Q: The target is a HEAT repeat domain-containing protein from Cyanophyceae, possibly a single domain of it: MDSQTQNNYAPEKNQTLSEAAAEIQQLLKQLEQSNPNATDLEKTAFVNIAIPASTKQRLLSALESGGKEALRELLDNPYVNVGMAIVEGWQNP

The starting design is a 93-residue minibinder: SRPERIFNKLMRRIKRVDPSLPGSKIRMIAIQIGINVNRAVGAGSEEAVKRMIENVRRILREKFGLPESIVRRILRVVEEVYAEEAEIAAAAQ

Modelled complex:
């Protein structure tokens, strides 16, 4: 049978960061294609809303141990600053 | 917030228009057209509404390839959401 998912702690953290980066970048890219006039603020607001709260919480848990620099390296240059601003907004106390 | 209300209304009502659309596709549609609704509510002019309709039709047809009958139904949803949010904005003045 399949192995239990709880046996893969370290790959799970890296997978969560990689999946979050890919999702953020996909949303930003799609918004640029459909709305070339959209401002970074508009894109940030709608990407932030579109990502489910459970995904945000899992990402924040993965970042708790200093994964922010790993996330930054997973984002491509055109999207790094906007993508990090989105995630940092979730961390905002 | 207005962006959140617009996104959630679009998600729910587009699902009703075409229940066969996957949730991930509806989310992409709602994000890409929701910016146009939010912008039109903020501008509050007849010209902004016309631009909203033209842009939303273009996005639905050209980016998502939806059939004309579905596009027309989603445009009615867009007009409904616009009207509701415009009323909220007017009442807040």
């Amino acid at each position: 049978m399949d192995s239990q998912t709880q046996n893969n702690y370290a790959p799970e953290k890296n997978q969560t960061l990689s999946e979050a980066a890919a999702e953020i970048q996909q949303l930003l890219k799609q918004l640029e294609q459909s709305n070339p006039n959209a401002t970074d603020l508009e894109k940030t607001a709608f990407v932030n809303i579109a990502i489910p709260a459970s995904t945000k919480q899992r990402l924040l848990s993965a970042l708790e141990s200093g994964g922010k620099e790993a996330l930054r390296e997973l984002l491509d240059n055109p999207y790094v600053n906007v993508g990090m601003a989105i995630v940092e907004g979730w961390q905002n106390p | 917030s207005r962006p959140e209300r617009i996104f959630n209304k679009l998600m729910r009502r587009i699902k009703r228009v075409d229940p066969s659309l996957p949730g991930s596709k509806i989310r992409m549609i709602a994000i890409q057209i929701g910016i146009n609704v939010n912008r039109a509510v903020g501008a509050g002019s007849e010209e902004a509404v016309k631009r909203m309709i033209e842009n939303v039709r273009r996005i639905l047809r050209e980016k998502f390839g939806l059939p004309e009958s579905i596009v027309r139904r989603i445009l009615r949803v867009v007009e409904e959401v616009y009207a509701e949010e415009a009323e909220i904005a007017a009442a807040a003045q």

Where do they meet?

A: On a mostly helical patch, where the target's nonpolar L27, L31, F46, I49 and A50 lie beside its polar Q30, S34, N35 and E42. The binder's second helix supplies most contacts, flanked by its first and third. All structures and binding effects here are computed, not measured.

Q: Each step mutates the reference, meaning the best binder so far. Where does F7R/R39W stand against it?

A: Far behind in predicted binding, with no reliable pose. In the reference, binder F7 rests on target I49 and A50, and binder R39 forms a salt bridge with target E42. Putting charge on a nonpolar patch could hurt, as could removing it beside an acid.

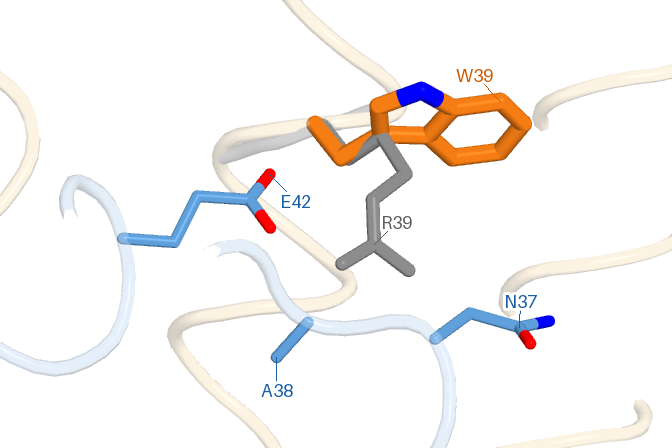
R39W near target N37, A38 and E42, overlaid on the reference pose, with the old side chain gray, the new orange and target residues blue. In every panel, a dashed line is a polar contact in that particular model; the description keeps to bonds found in a majority of the models.

Q: Is P3K/R27Q/K63R bad news for binding?

A: Yes, predicted binding suffers badly, and the docking becomes uncertain. Binder P3 normally touches target F46, while binder K63 only grazes target Q33 and S34. Neutral glutamine cannot keep binder R27's salt bridge to target E23, but any of the mutations could be responsible.

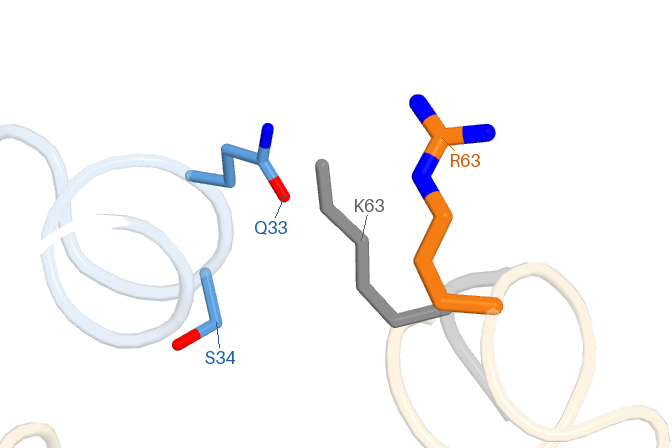
K63R near target Q33 and S34, overlaid on the reference pose.

Q: Is it true that I31L/I59A would leave binding unaffected?

A: No, it is expected to drop sharply, with no dependable pose. Binder I31 nestles against target L27, L31 and A50, and binder I59 against target S34. Leucine branches differently and alanine is much shorter, so either may spoil the fit.

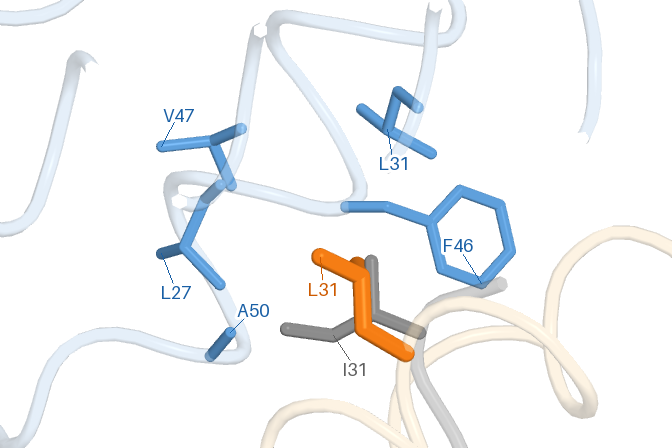
I31L among target L27, L31, F46, V47 and A50.

Q: Which better describes E4D/F7L, a stronger binder or a weaker one?

A: A much weaker one, by prediction, with its placement unresolved. Binder E4 and F7 both lean on target I49. Aspartate pulls the charge closer to the backbone and leucine lacks the flat ring, perhaps leaving that nonpolar surface poorly covered.

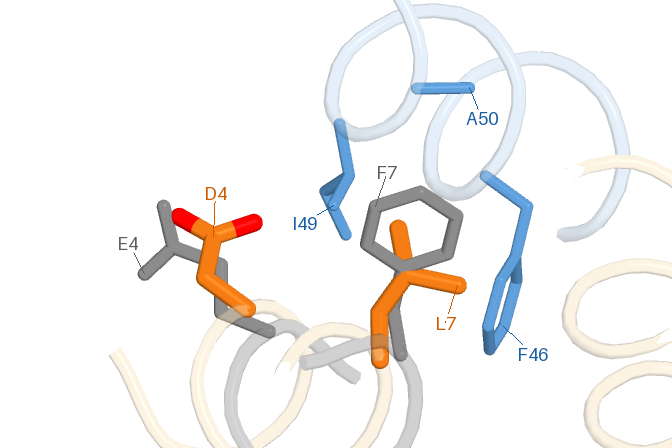
F7L and E4D near target F46, I49 and A50, overlaid on the reference pose.

Q: Would E4A/Q32S be a stronger or a weaker candidate?

A: Far stronger, the prediction suggests, and it becomes the reference. On the first helix, A4 still touches target I49, now without a charge. On the second, S32 keeps the hydrogen bond to target S34 and the backbone bond to N35, giving up glutamine's contact with Q30.

Elsewhere, binder M28 reaches target Q26, binder I31 trades target A50 for F46, and binder R39 bonds to target N37's backbone, while binder N36 loses its bond to target N35. Smaller side chains may let the helices settle better, though neither mutation can be credited alone.

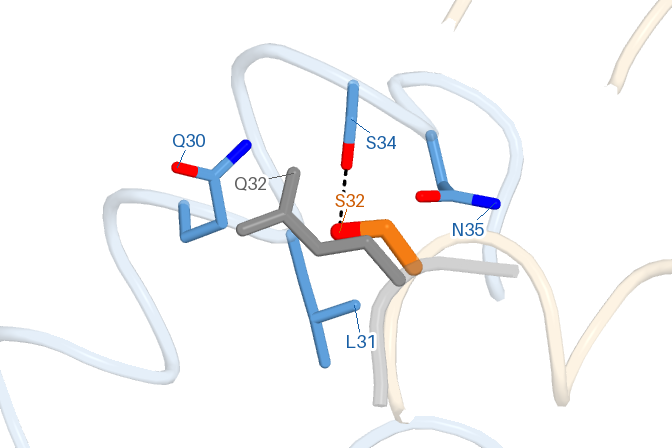
Q32S beside target Q30, L31, S34 and N35.

Q: Does F7Y/I31V outperform that reference?

A: No, they are predicted to perform alike, so the reference stays. Tyrosine's ring covers target I49 and A50 as phenylalanine's does. The shorter valine keeps target L31 but loses L27 and F46. Binder R27 gains a salt bridge to target E23, which may compensate.

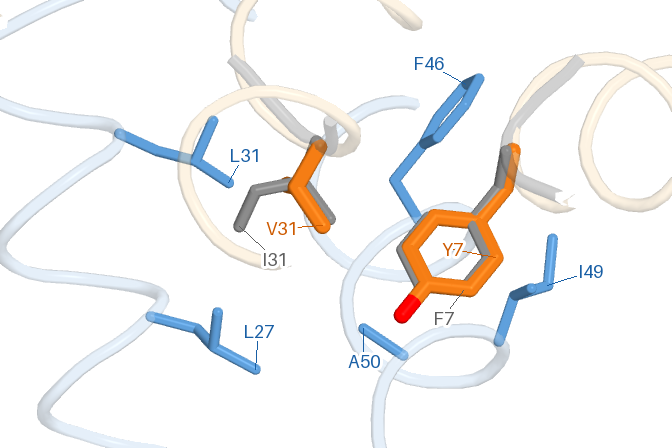
I31V and F7Y with target L27, L31, F46, I49 and A50.

Q: Where does P3V/F7V/R39P stand?

A: Far behind in computed binding, without a trustworthy pose. The valines alter the binder's contacts with target F46, I49 and A50, removing the ring at position 7. Proline cannot pair with target E42 and may also distort the second helix.

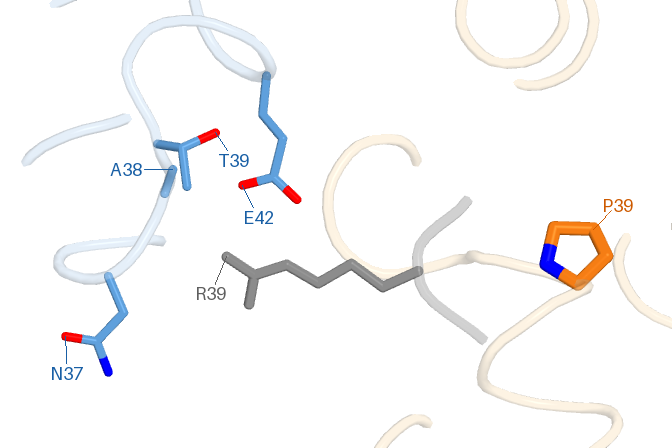
R39P near target N37, A38, T39 and E42, overlaid on the reference pose.

Q: Is I35R/R39F/I59M bad news?

A: Yes, modelled binding falls steeply and no clear complex emerges. Binder I35 sits against target L31, E42 and F46, a largely nonpolar setting that probably suits arginine poorly. Phenylalanine cannot form the salt bridge to target E42, and methionine changes the packing against target S34.

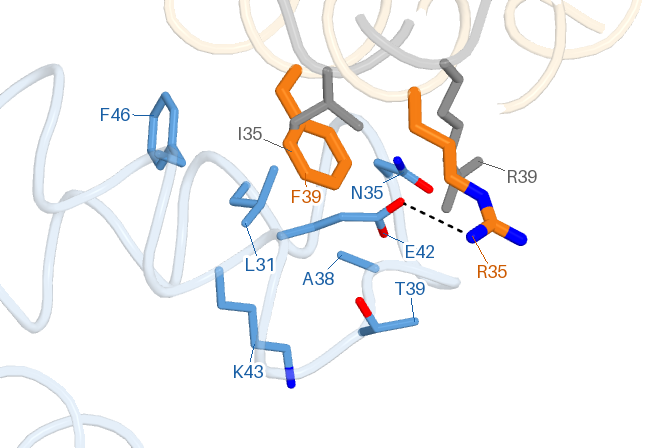
I35R and R39F near target L31, N35, E42 and F46.

Q: Would S32K/R39F leave binding unaffected?

A: No, a large drop is predicted, and the pose is uncertain. A long lysine may crowd target S34 and N35, where binder S32 makes its hydrogen bonds. The arginine facing target E42 is also gone again, so the causes cannot be separated.

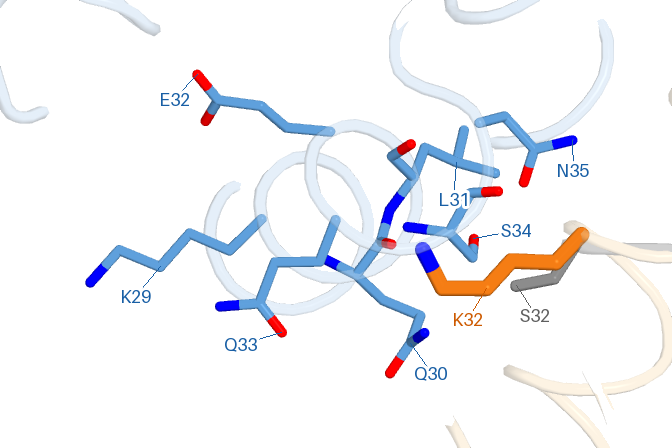
S32K near target Q30, S34 and N35, overlaid on the reference pose.

Q: Is G34A/V56A/K63E a stronger binder or a weaker one?

A: A stronger one, as modelled, and it is the new reference. Binder G34 hardly reaches target F46, whereas alanine's methyl rests on it; alanine also favors a helix. On the third helix, E63 keeps lysine's packing against target Q33 and S34 and adds a hydrogen bond to Q30. Binder position 56 has no steady target contact either way.

Binder I31 also picks up target V47 and A50, and binder R27 reaches target P52, though binder R39 releases target N37's backbone. Closer packing and the new bond plausibly contribute, in unknown shares.

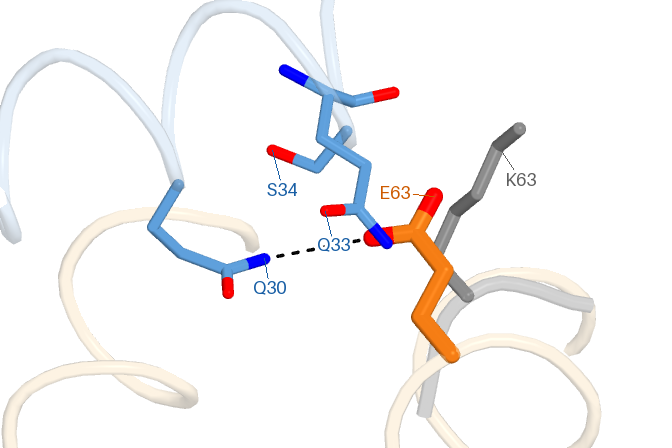
K63E beside target Q30, Q33 and S34.

Q: Would I26R/M28L/E87A be a stronger or a weaker candidate?

A: Neither; it seems equivalent in the prediction and is not kept. Leucine fits against target Q26, L27 and Q30 just as methionine does. Binder positions 26 and 87 make no lasting target contact, and binder R27 slips off target L27 at no apparent cost.

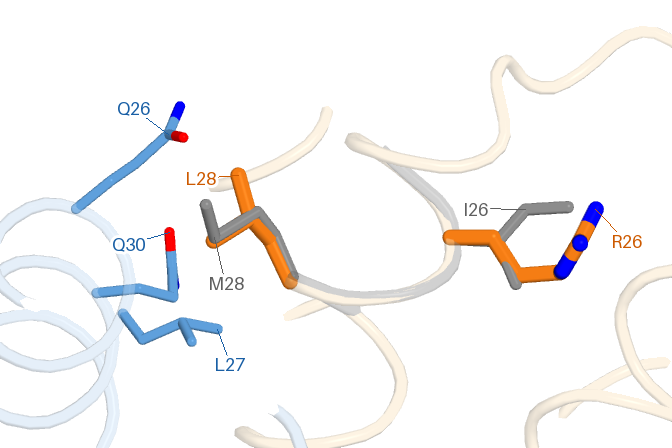
M28L and I26R, with target Q26, L27 and Q30.

Q: Does I31R/E63T outperform the reference?

A: No, it is predicted to underperform by a wide margin. Binder R31 bonds to target Q30 and still touches L31, F46 and A50, but loses L27 and V47. Binder T63 retains only target S34. Binder A4, F7 and R27 also shed contacts with target I49, A50 and L27, respectively. A charge in the nonpolar center may unsettle the interface, although threonine's lost bond to target Q30 could matter too.

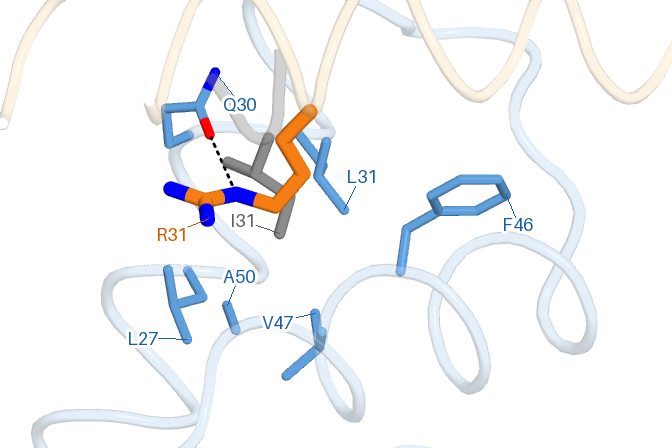
I31R among target L27, Q30, L31, F46, V47 and A50.

Q: Where does M28L/N36E stand?

A: Level with the reference in predicted binding, so nothing is carried forward. Leucine again preserves the packing, and glutamate takes over asparagine's hydrogen bond to target N35. Binder S32 loses bonds to target Q30 and S34, while binder E63 gains one to target S34 and binder R39 one to target N37's backbone. These exchanges may roughly cancel.

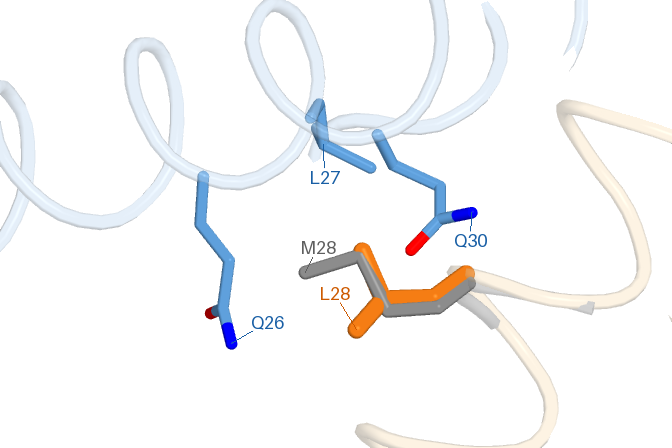
M28L against target Q26, L27 and Q30.

Q: Is P3E/F7Y/I29M bad news?

A: No, the prediction is neutral and the reference stays. Binder E3 still touches target F46, Y7 covers target I49 and A50, and position 29 makes no steady contact. Binder R27 swaps target P52 for a salt bridge with E23, and binder I31 loses target A50. Position 3 apparently need not be proline.

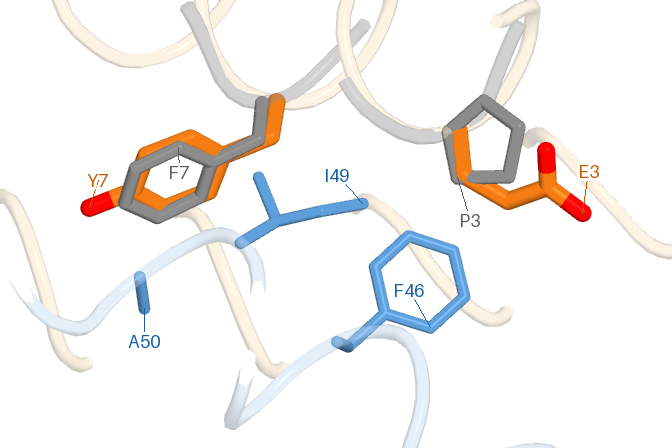
F7Y and P3E with target F46, I49 and A50.

Q: Is it true that A34L/N36R/F64Y would leave binding unaffected?

A: No, computed binding drops heavily, with no credible pose. Leucine may be too bulky where binder A34 meets target F46. Arginine could also disrupt binder N36's bond to target N35, and tyrosine adds a hydroxyl where binder F64 rests on target Q30.

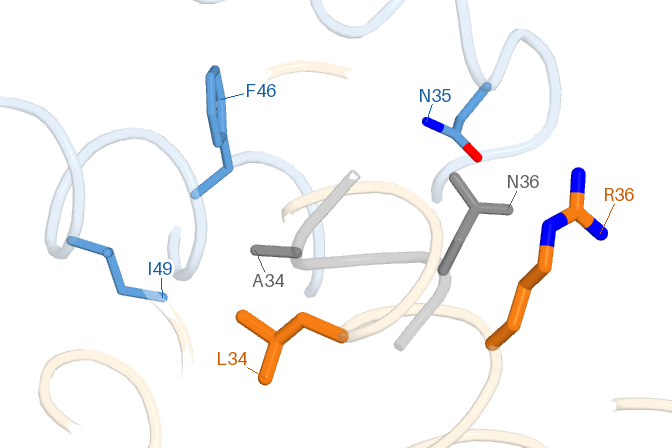
A34L and N36R near target N35, F46 and I49.

Q: Which describes M28L/S45T, stronger or weaker?

A: Neither; it is expected to bind equivalently and is not adopted. Leucine once more lies against target Q26, L27 and Q30, suggesting that nonpolar bulk matters here more than methionine's sulfur. Binder position 45 is in a loop without steady target contact.

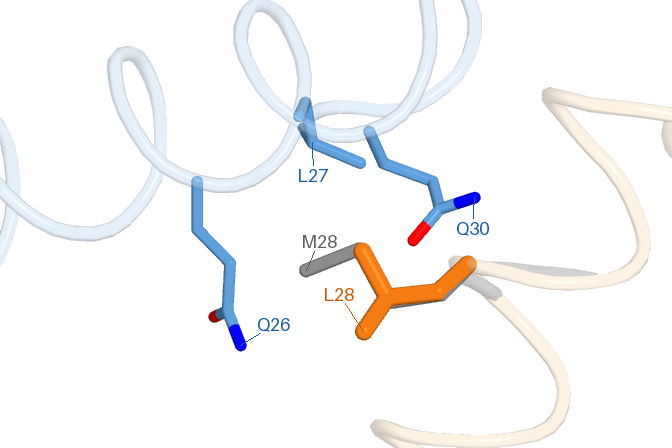
M28L beside target Q26, L27 and Q30.

Q: Would P3F/A4W/R39N be a stronger or a weaker candidate?

A: Far weaker, going by the prediction, which finds no convincing pose. Large rings replace the compact binder residues facing target F46 and I49, and may clash. Asparagine is neutral and probably too short to stand in for binder R39 at target N37 and E42.

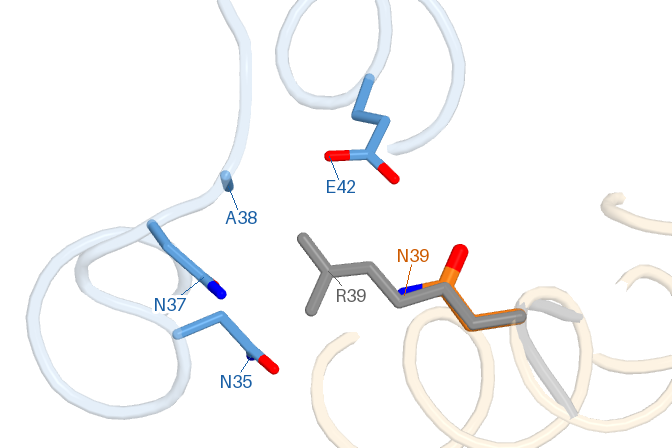
R39N near target N35, N37, A38 and E42, overlaid on the reference pose.

Q: Does F7M/A34V/E63D outperform the reference?

A: No, it underperforms greatly in modelled binding, and its position is uncertain. Methionine removes the ring over target I49 and A50, branched valine may crowd target F46, and aspartate may fall short of target Q30. Any of these could explain the loss.

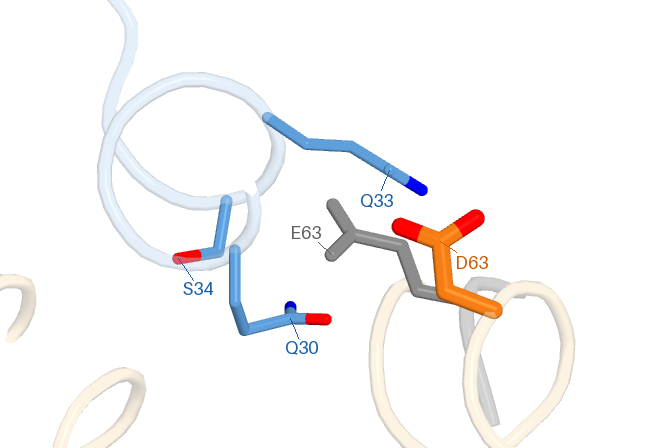
E63D near target Q30, Q33 and S34, overlaid on the reference pose.

Q: Which design is best overall?

A: The one carrying E4A/Q32S/G34A/V56A/K63E, which has a confidently modelled interface and is predicted to bind far better than the start: SRPARIFNKLMRRIKRVDPSLPGSKIRMIAISIAINVNRAVGAGSEEAVKRMIENARRILREEFGLPESIVRRILRVVEEVYAEEAEIAAAAQ

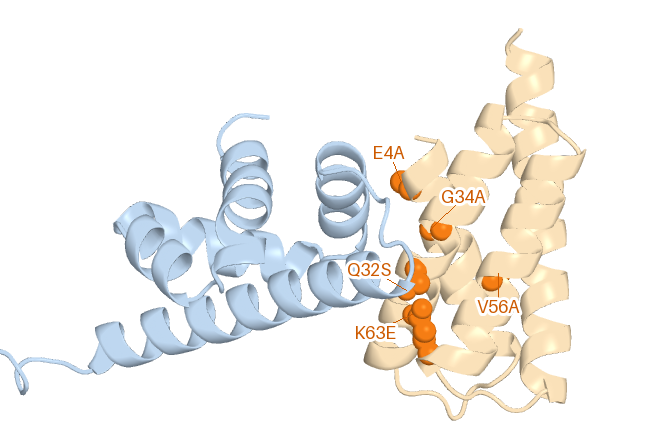
The whole final complex, with the target pale blue, the binder pale orange and side chains that differ from the start as orange spheres.

Q: What does this target want from a binder?

A: The predictions favor a close-fitting nonpolar center with polar partners around it, though every mutation comes with others, so individual preferences are inferred. Binder I31 and I35 cover the patch around target L31 and F46, with valine tolerated at 31. Binder position 7 suits phenylalanine or tyrosine over target I49 and A50, and position 28 suits methionine or leucine against target L27.

Small residues are favored at binder positions 4, 32 and 34: alanine against target I49, serine beside target S34 and N35, and alanine against target F46. At the rim, binder E63 bonds to target Q30, binder I59 rests on target S34, and binder R39 pairs with target E42.

The predictions argue against arginine at binder positions 31 or 35, bulk at 4, 32 or 34, and shortening E63. Above all, they favor keeping the binder's ring at 7 and its arginine at 39, since every variant lacking either is predicted to bind far worse.